# Case Study: A Helical Minibinder Against a Sterol-Binding Protein

The target is a sterol-binding protein from Actinomycetota; the sequence shown may be one domain of it. The binder is an 89-residue minibinder built from three helices.

Target sequence: MASVQQCEQALTALAEKLAAVDPELRARYVVTRTLACRVPDLDVVFLATLNDEGIEELRRTDGKDTDGAQVRLSAASDDLLALVEGELSAPMAWATGRLKVQASPLDLLKLRALL

Starting binder sequence: SNEEEEKVRRRRKKRLKEALKKAKKLAKQAEKSNSEEAELVAEGFEFLKELLEALEEASEEPSEEIIQQAIEQADEVQELLDEIEEKEQ

Here is the predicted structure of the unmutated complex.
């Protein structure tokens, strides 16, 4: 079990990676989207906004506030770290239920193209 | 029962393979285009290929939810190809 701080640091690192992506690629695929990442074993939700500047306003909330987000993810704390660090592939996590994703099919393809 | 579980497993795996086969065919058709849609078609095929490979490696049964999501991805790939063809006609 990872800590909330470790998860927040991992998501911050992912946000920095996205900010380093070629601005032309971001402009091509990014439409403003609200994001939620639920970490059930820690009972927290991380919220953010994806836009043409990358991932912004990353913040934590008490564990039930995901209903308004356009892209909703769920992973246990250890799996979230493994995903961000590249130790767990997203297809493997999705296939085995370790990563749950609720987003439009087109949004998923665009996100894959950026990451 | 084990027989009922085996039948469900085979049917789900067959549906996933059919979605991948559809996406592969569409990705080959899209290779002739240099559009943003064609790039996304290729991503959809790669996603489904990686998903099937992951399920085989894990020796796990995909849930009905995963199968439905895979079918939705294949349908999106089809819609993207249709957009390519409309623009190039």
């Amino acid at each position: 079990m990872a800590s909330v701080q470790q998860c927040e640091q991992a998501l911050t690192a992912l946000a920095e990676k996205l900010a380093a992506v070629d601005p032309e690629l971001r402009a091509r695929y990014v439409v403003t989207r609200t994001l939620a990442c639920r970490v059930p074993d820690l009972d927290v939700v991380f919220l953010a906004t994806l836009n043409d500047e990358g991932i912004e306003e990353l913040r934590r909330t008490d564990g039930k506030d995901t209903d308004g987000a356009q892209v909703r993810l769920s992973a246990a704390s250890d799996d979230l770290l493994a995903l961000v660090e590249g130790e767990l592939s997203a297809p493997m996590a999705w296939a085995t239920g370790r990563l749950k994703v609720q987003a439009s099919p087109l949004d998923l393809l665009k996100l894959r193209a950026l990451l | 029962s084990n027989e009922e579980e085996e039948k469900v497993r085979r049917r789900r795996k067959k549906r996933l393979k059919e979605a991948l086969k559809k996406a592969k065919k569409l990705a080959k058709q899209a290779e002739k285009s240099n559009s943003e849609e064609a790039e996304l078609v290729a991503e959809g095929f790669e996603f489904l290929k990686e998903l099937l490979e992951a399920l085989e490696e894990a020796s796990e049964e995909p849930s009905e939810e995963i199968i439905q999501q895979a079918i939705e991805q294949a349908d999106e790939v089809q819609e993207l190809l249709d957009e390519i063809e409309e623009k190039e006609q």

The site lies mainly on target helices. One stretch, from Ala90 to Thr96, offers proline, methionine, tryptophan and alanine. A second, from Pro105 to Ala113, is largely apolar but carries the basic residues Lys110 and Arg112. Arg28 and Tyr29 form a third patch, and a short segment around Val101 to Ser104 exposes backbone that can hydrogen-bond. The binder meets this surface with helices 2 and 3, while helix 1 sits behind them.

Every structure and every binding effect described here was computed by a structure prediction model, and none was measured. Each trial was compared with the working design, the best found up to that point.

## Trial 1: glutamate 36 to tyrosine, alanine 58 to asparagine, glutamine 73 to methionine

In helix 2, Glu36 packed against target Arg28 and formed a salt bridge with it, while Ala58 only grazed Met92 and Thr96. In helix 3, Gln73 packed on Pro105 and Leu109, and its side chain hydrogen-bonded to the backbone of Pro105.

Predicted outcome: essentially no change in affinity. The working design stayed as it was. Tyr36 packed on Arg28 and Tyr29, Asn58 on Met92, and Met73 on Pro105, Leu108 and Leu109. Added apolar contact may have been offset by the lost salt bridge and hydrogen bond.

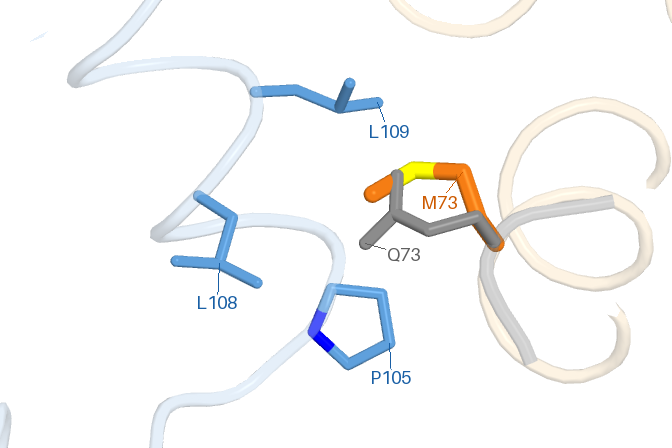
Glutamine 73 to methionine, with the old side chain in gray, the new one in orange, and target residues Pro105, Leu108 and Leu109 in blue. In every panel, a dashed line is a polar contact in that particular model; some don't hold up in repeat predictions, and the text doesn't count them.

## Trial 2: alanine 54 to valine, alanine 58 to leucine, glutamine 73 to phenylalanine

Ala54 in helix 2 packed on target Met92. Ala58 and Gln73 were back in their original roles, the first a marginal contact and the second holding Pro105 and Leu109.

Together, these edits were likely a large setback, and none was kept. Val54 still packed on Met92, Leu58 reached Thr96, and Phe73 lay on Pro105 and Leu109. Elsewhere, binder residues Glu43, Glu57 and Glu60 lost their packing on Arg112, Met92 and Thr96. Three bulkier side chains at once may have crowded the interface.

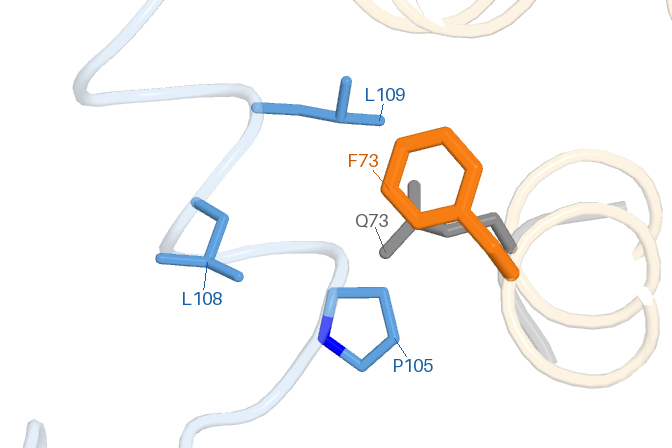
Glutamine 73 to phenylalanine, shown with target residues Pro105, Leu108 and Leu109.

## Trial 3: glutamate 36 to arginine, glutamate 76 to arginine

Glu36 held its salt bridge with target Arg28. Glu76, in helix 3, packed on Pro105 and Leu106.

The computed binding verdict for the pair was much worsened, so both glutamates stayed. The model did not settle on a placement for the complex, leaving no new contacts to read. Arginine 36 would bring positive charge towards the target's own Arg28, a likely source of repulsion, though the pair was not separated.

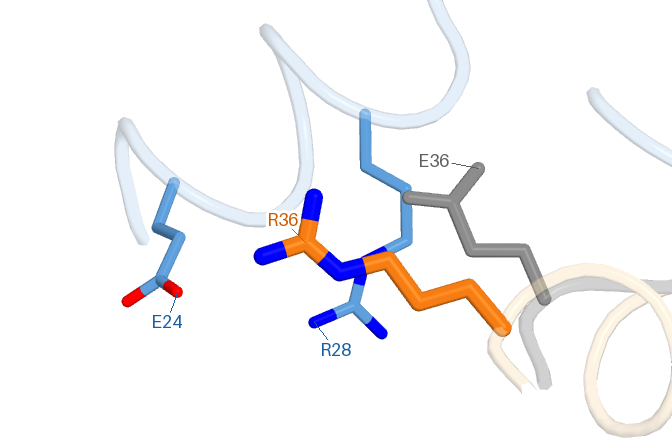
Glutamate 36 to arginine, laid onto the earlier design's pose, with target residues Glu24 and Arg28.

## Trial 4: glutamate 43 to tyrosine, glutamate 50 to tyrosine, glutamate 72 to phenylalanine

Glu43 and Glu50, both in helix 2, each formed a salt bridge with target Arg112. Glu43 also packed on Arg112 and Ala113, and Glu50 on Pro91. Glu72 in helix 3 only brushed Pro105.

Predicted outcome: a large loss of affinity. The working design was unchanged. The new pose was too uncertain to interpret, but the trio removed both acidic partners of Arg112, which may have contributed.

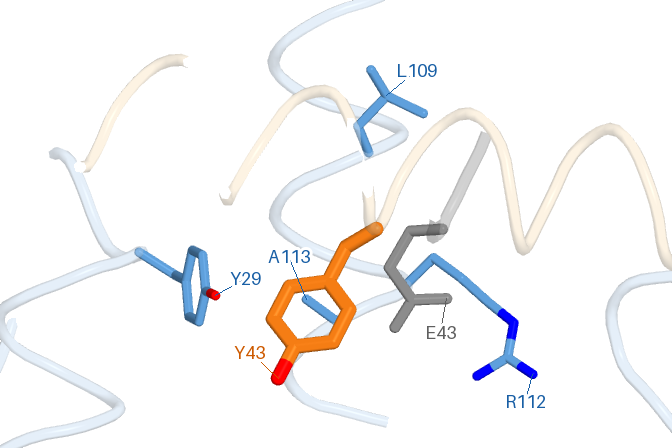
Glutamate 43 to tyrosine, shown with target residues Tyr29, Leu109, Arg112 and Ala113.

## Trial 5: glutamate 46 to aspartate, glutamate 72 to asparagine

Both positions sat at the margin of the interface. Glu46 in helix 2 came only lightly near target Arg112, and Glu72 made the same slight contact with Pro105.

The two edits were likely a wash, and neither was carried forward. Asp46 and Asn72 touched the same target residues just as lightly. With so little contact before or after, there was probably little to gain or lose.

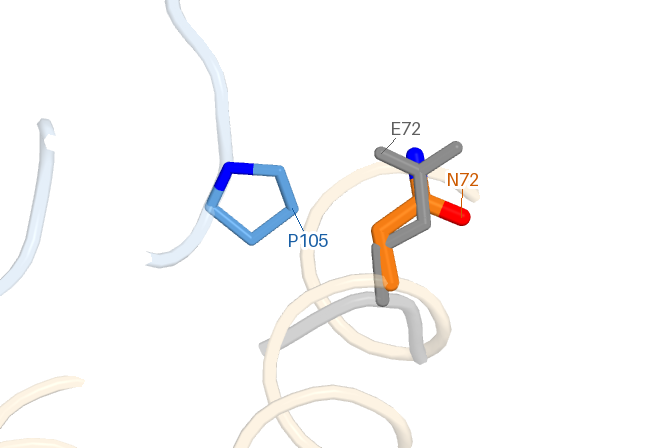
Glutamate 72 to asparagine, shown with target residue Pro105.

## Trial 6: glutamate 36 to tyrosine, glutamate 50 to isoleucine, alanine 54 to tyrosine

Glu36 and Glu50 supplied salt bridges to target Arg28 and Arg112 respectively, and Ala54 packed on Met92.

The modelled binding verdict was much worsened, and the working design stood. Tyr36 packed on Arg28 and Tyr29 and hydrogen-bonded to the backbone of Arg28 and to Lys110. Tyr54 spread over Met92, Ala95 and Thr96. Ile50, however, had only slight contact with Pro91 and Arg112, and Gln73 lost its packing on Pro105. Isoleucine cannot replace a salt bridge, which may be part of the cost.

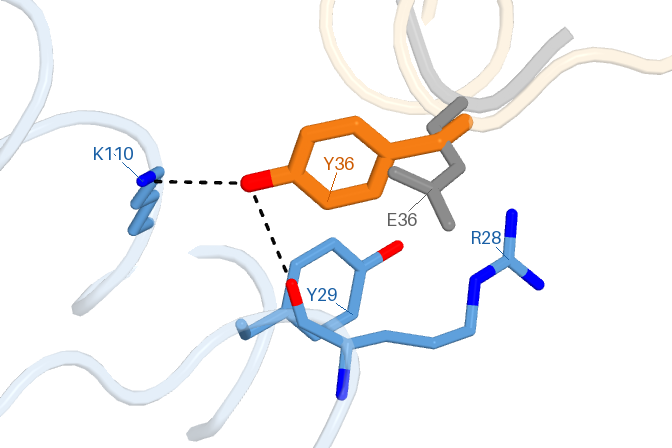
Glutamate 36 to tyrosine, shown with target residues Arg28, Tyr29 and Lys110.

## Trial 7: glutamate 39 to tyrosine, glutamate 50 to tyrosine

Glu39 in helix 2 formed a salt bridge with target Arg28 and a hydrogen bond to Tyr29. Glu50 paired with Arg112 and packed on Pro91.

Predicted outcome: a large loss of affinity, with nothing carried forward. The model again gave no dependable pose. Both edits exchanged a negative charge facing an arginine for a neutral ring, a plausible but unproven reason.

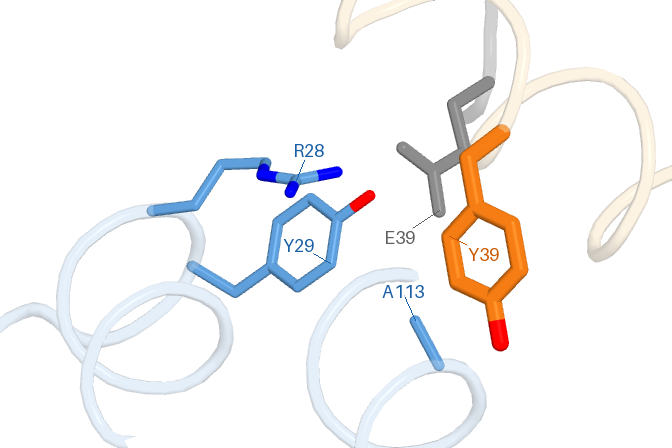
Glutamate 39 to tyrosine, shown with target residues Arg28, Tyr29 and Ala113.

## Trial 8: valine 8 to isoleucine, glutamate 36 to alanine, glutamine 69 to tyrosine

Val8, in helix 1, had no steady contact with the target. Glu36 paired with target Arg28. Gln69 in helix 3 packed on Trp94, hydrogen-bonded to it, and also hydrogen-bonded through its side chain to the backbone of Val101.

As a set, the edits were likely a large setback, and the working design did not change. The pose was unreliable, so contacts cannot explain the result or show which edit mattered.

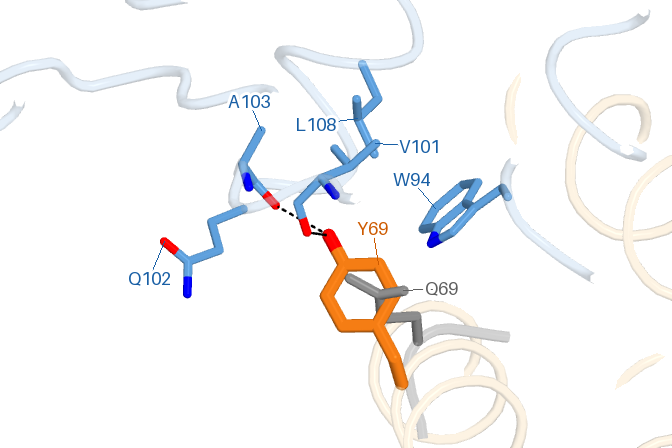
Glutamine 69 to tyrosine, shown with target residues Trp94, Val101, Gln102, Ala103 and Leu108.

## Trial 9: glutamate 43 to glutamine, glutamate 60 to leucine, glutamine 73 to methionine

Glu43 had its salt bridge with target Arg112, Glu60 packed on Thr96 from the loop after helix 2, and Gln73 held Pro105 and Leu109.

The computed binding verdict was improved, and all three edits entered the working design. Gln43 kept its packing on Arg112 and Ala113 and hydrogen-bonded to Arg112. Leu60 stayed on Thr96, and Met73 covered Pro105, Leu108 and Leu109. Glu39 lost its polar contacts with Arg28 and Tyr29. Better apolar matching by leucine and methionine may have outweighed that loss.

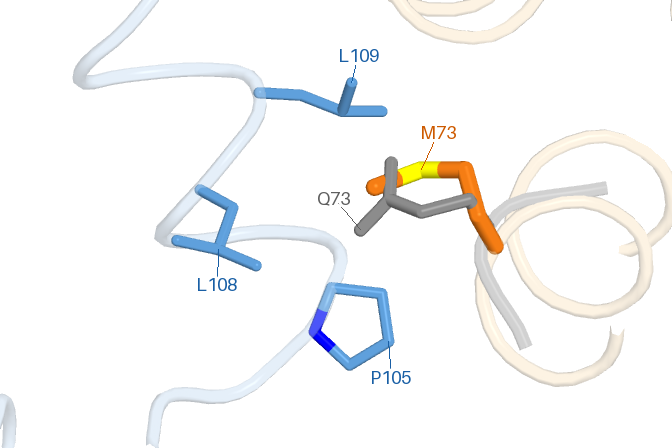
Glutamine 73 to methionine, shown with target residues Pro105, Leu108 and Leu109.

## Trial 10: alanine 58 to lysine, glutamine 69 to tyrosine

Ala58 barely reached target Met92. In the updated working design, the side chain of Gln69 hydrogen-bonded to the backbone of Val101.

Predicted outcome: a gain of affinity, and both edits were kept. Lys58 packed on Met92. Tyr69 packed on Trp94, Pro105 and Leu108, while its side chain hydrogen-bonded to the backbone of Ala103 and Ser104. A few neighboring contacts were lost, including that of Met73 with Leu108. Tyrosine, both aromatic and polar, seems suited to this mixed surface, although lysine 58 arrived with it.

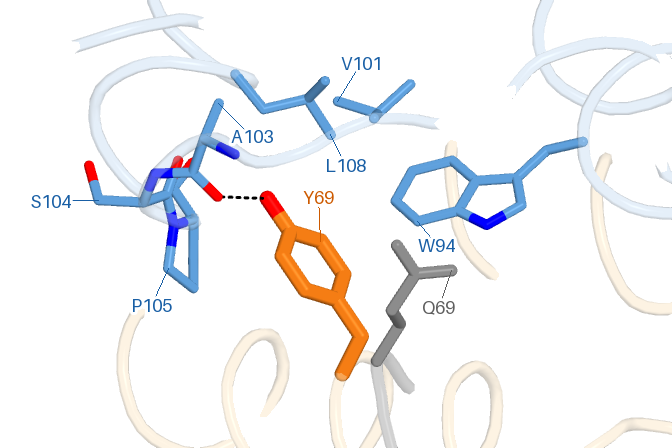
Glutamine 69 to tyrosine, shown with target residues Trp94, Val101, Ala103, Ser104, Pro105 and Leu108.

## Trial 11: arginine 9 to aspartate, leucine 51 to phenylalanine, glutamate 72 to lysine

Arg9 in helix 1 had no steady target contact. Leu51 in helix 2 packed on target Ala95, and Glu72 lay lightly against Pro105.

The trio was likely a setback, and the working design remained in place. Yet Phe51 packed on Pro91, Trp94 and Ala95, and Lys72 packed on Pro105, while Asp9 still touched nothing. These contacts do not explain the loss.

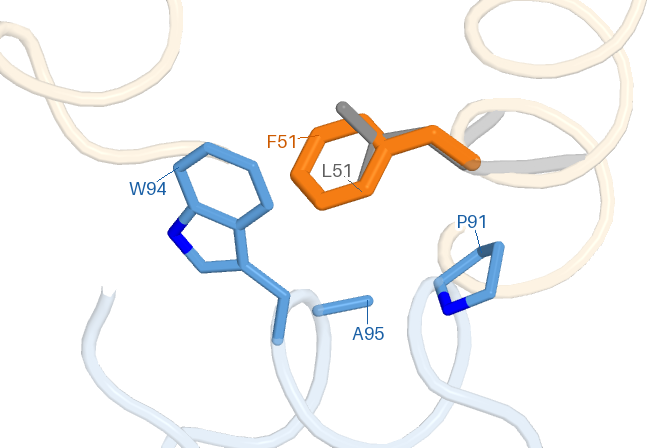
Leucine 51 to phenylalanine, shown with target residues Pro91, Trp94 and Ala95.

## Trial 12: glycine 44 to valine, glutamate 76 to tyrosine

Gly44, on helix 2, came lightly against target Leu109. Glu76 packed on Pro105 and Leu106.

The modelled binding verdict was much worsened, and neither edit was retained. Val44 packed on Leu109, but nearby Leu40 lost its contacts with Tyr29, Leu109 and Lys110. Tyr76 made only faint contact with Leu106. Valine's extra bulk may have displaced Leu40, though the tyrosine could also have contributed.

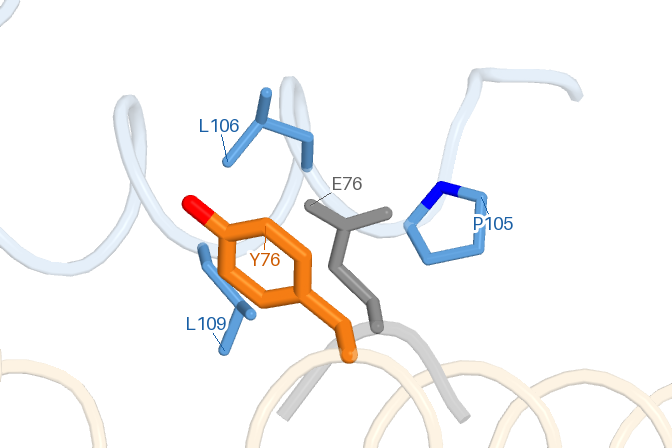
Glutamate 76 to tyrosine, shown with target residues Pro105, Leu106 and Leu109.

## Trial 13: leucine 51 to methionine, leucine 80 to lysine

Leu51 packed on target Ala95. Leu80, near the end of helix 3, packed on Leu106.

Predicted outcome: a large loss of affinity, leaving the working design untouched. Met51 moved its packing to Trp94, and Lys80 still lay on Leu106. A charged lysine is a poorer match than leucine for an apolar neighbor, which may account for some of the loss.

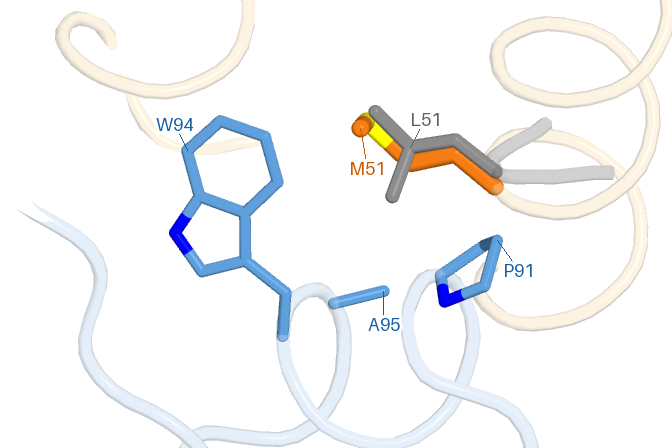
Leucine 51 to methionine, shown with target residues Pro91, Trp94 and Ala95.

## Trial 14: glutamate 50 to tyrosine, tyrosine 69 to serine

Glu50 combined packing on target Pro91 with a salt bridge to Arg112. Tyr69 covered Trp94, Pro105 and Leu108 and hydrogen-bonded to the backbone of Ala103 and Ser104.

The pair was likely a large setback, and both original residues stayed. Tyr50 kept only the packing on Pro91, and Ser69 only that on Trp94. Phe47 also lost Leu108. Serine is probably too small to replace tyrosine's contacts, but the lost salt bridge clouds the comparison.

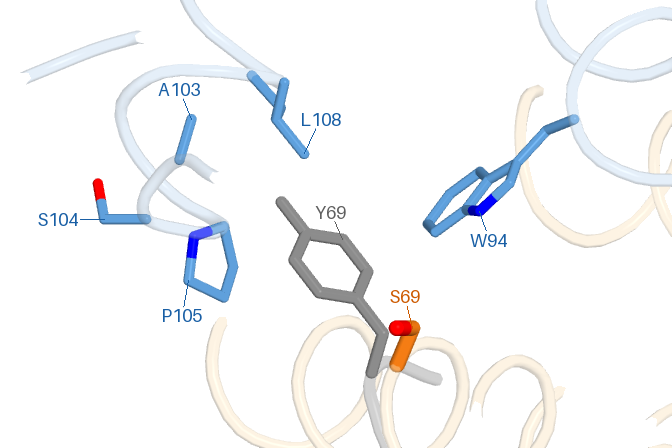
Tyrosine 69 to serine, shown with target residues Trp94, Ala103, Ser104, Pro105 and Leu108.

## Trial 15: glutamate 36 to alanine, leucine 51 to phenylalanine, isoleucine 66 to glutamine

By this stage Glu36 packed on target Arg28 without a salt bridge. Leu51 packed on Ala95, and Ile66 in helix 3 packed on Trp94.

The computed binding verdict was improved, and all three edits joined the working design. Ala36 packed on Arg28 and Tyr29, with a hydrogen bond from its backbone to Tyr29. Phe51 packed on Trp94 and Ala95. Gln66 kept its packing on Trp94 and added a side-chain hydrogen bond to that residue's backbone. Aromatic packing and the new polar contact may both have helped.

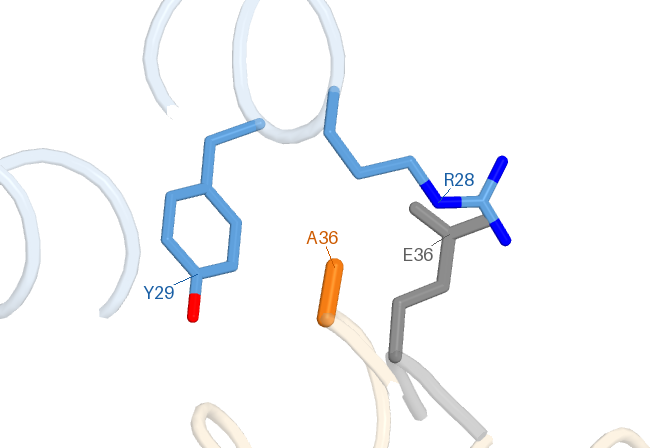
Glutamate 36 to alanine, shown with target residues Arg28 and Tyr29.

## Trial 16: leucine 60 to alanine, glutamine 66 to leucine, glutamate 76 to aspartate

Leu60 packed on target Thr96, and Gln66 both packed on Trp94 and hydrogen-bonded to its backbone. Glu76 packed on Pro105 and hydrogen-bonded through its side chain to the backbone of Leu106.

Predicted outcome: a large loss of affinity, with no edit kept. Ala60 lost the target entirely, Leu66 kept only its packing, and Asp76 barely met Pro105 and Leu106. Shorter side chains at 60 and 76, and an apolar one at 66, probably could not replace the contacts given up.

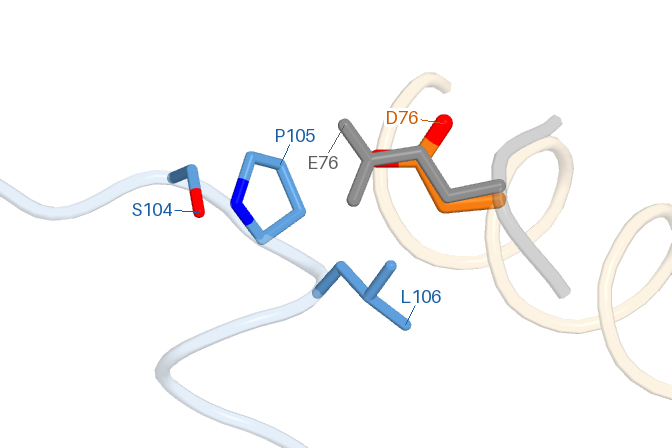
Glutamate 76 to aspartate, shown with target residues Ser104, Pro105 and Leu106.

## Trial 17: phenylalanine 51 to proline, glutamine 66 to arginine, glutamate 76 to arginine

Phe51 packed on target Trp94 and Ala95. Gln66 and Glu76 each combined packing with a hydrogen bond to target backbone, at Trp94 and Leu106 respectively.

These edits were likely a large setback, and the working design held. No trustworthy pose emerged. Proline commonly disrupts helices, so its place within helix 2 may have been damaging, but the two arginines were never separated from it.

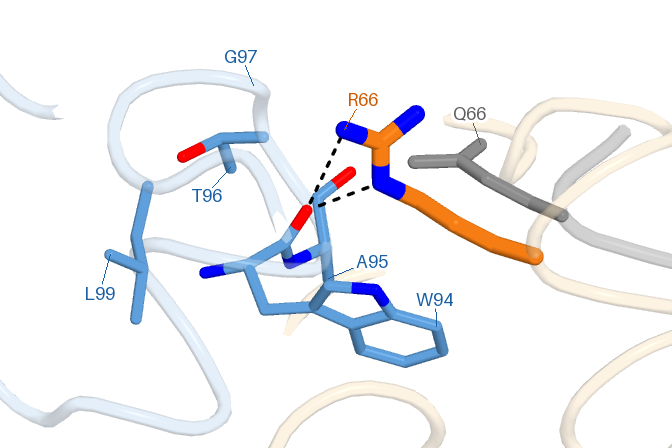
Glutamine 66 to arginine, shown with target residues Trp94, Ala95, Thr96, Gly97 and Leu99.

## Trial 18: leucine 60 to isoleucine, glutamate 76 to tyrosine

Leu60 packed on target Thr96. Glu76 packed on Pro105 and hydrogen-bonded to the backbone of Leu106.

The modelled binding verdict was worsened, and the working design was not altered. Ile60 still packed on Thr96, and Tyr76 packed on Pro105 and Leu106, but the hydrogen bond was gone and Glu72 lost Pro105. That missing polar contact may explain part of the decline.

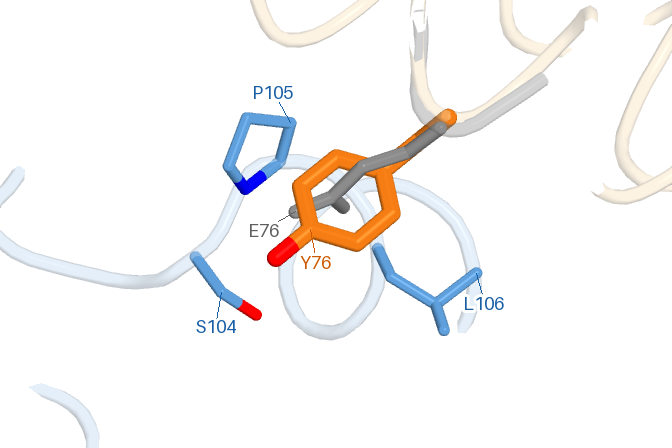
Glutamate 76 to tyrosine, shown with target residues Ser104, Pro105 and Leu106.

## The best design

The best design was the one reached in trial 15. It carried eight changes from the start: alanine 36, glutamine 43, phenylalanine 51, lysine 58, leucine 60, glutamine 66, tyrosine 69 and methionine 73. Its predicted affinity was far better than that of the starting design, and its modelled interface was confident.

Final binder sequence: SNEEEEKVRRRRKKRLKEALKKAKKLAKQAEKSNSAEAELVAQGFEFLKEFLEALEEKSLEPSEEQIQYAIEMADEVQELLDEIEEKEQ

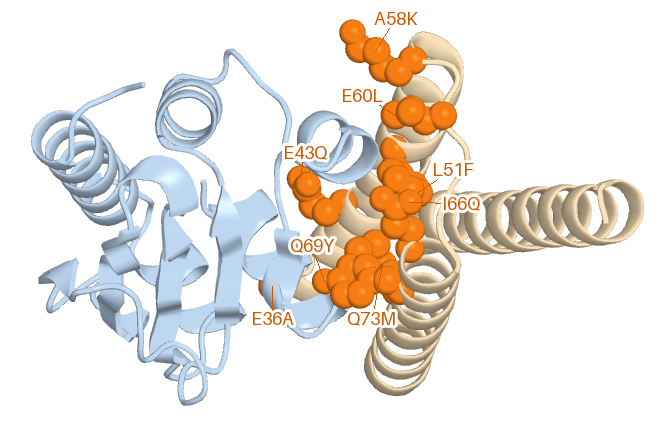
The whole final complex, with the target in pale blue, the binder in pale orange, and the side chains that differ from the start as orange spheres.

## What this target wants from a binder

The predictions favor an apolar and aromatic core with polar groups placed where they can meet exposed backbone. Phe47 and Phe51 in helix 2, with Tyr69 in helix 3, gather around target Trp94. Tyr69 also reaches the backbone of Ala103 and Ser104. Phenylalanine 51 and tyrosine 69 each appeared in both a losing and a winning set, so their value may depend on the accompanying edits.

Around this core, methionine suits position 73, against Pro105 and Leu109, and leucine suits position 60, against Thr96. Leu40 and Leu80 add apolar contact at Tyr29, Leu109 and Leu106. Lysine at 58 can pack on Met92, though its own contribution was not isolated.

Polar side chains still matter. Glutamate 50 pairs with Arg112, and all four sets that replaced it were predicted to be far worse. Glutamate 76 belongs beside Pro105 and Leu106; arginine, aspartate and tyrosine there all came in losing sets. Glutamine served at 66 beside Trp94 and at 43 beside Arg112, so not every acid facing an arginine was essential. At 36, alanine was part of the best design despite an earlier losing set, whereas tyrosine never brought a gain.

The predictions advise against arginine at 36, 66 or 76, proline at 51, lysine at 80, and added bulk at 44 or 54. Each of these warnings comes from combined edits, so they are best held as cautions until the changes are tested singly.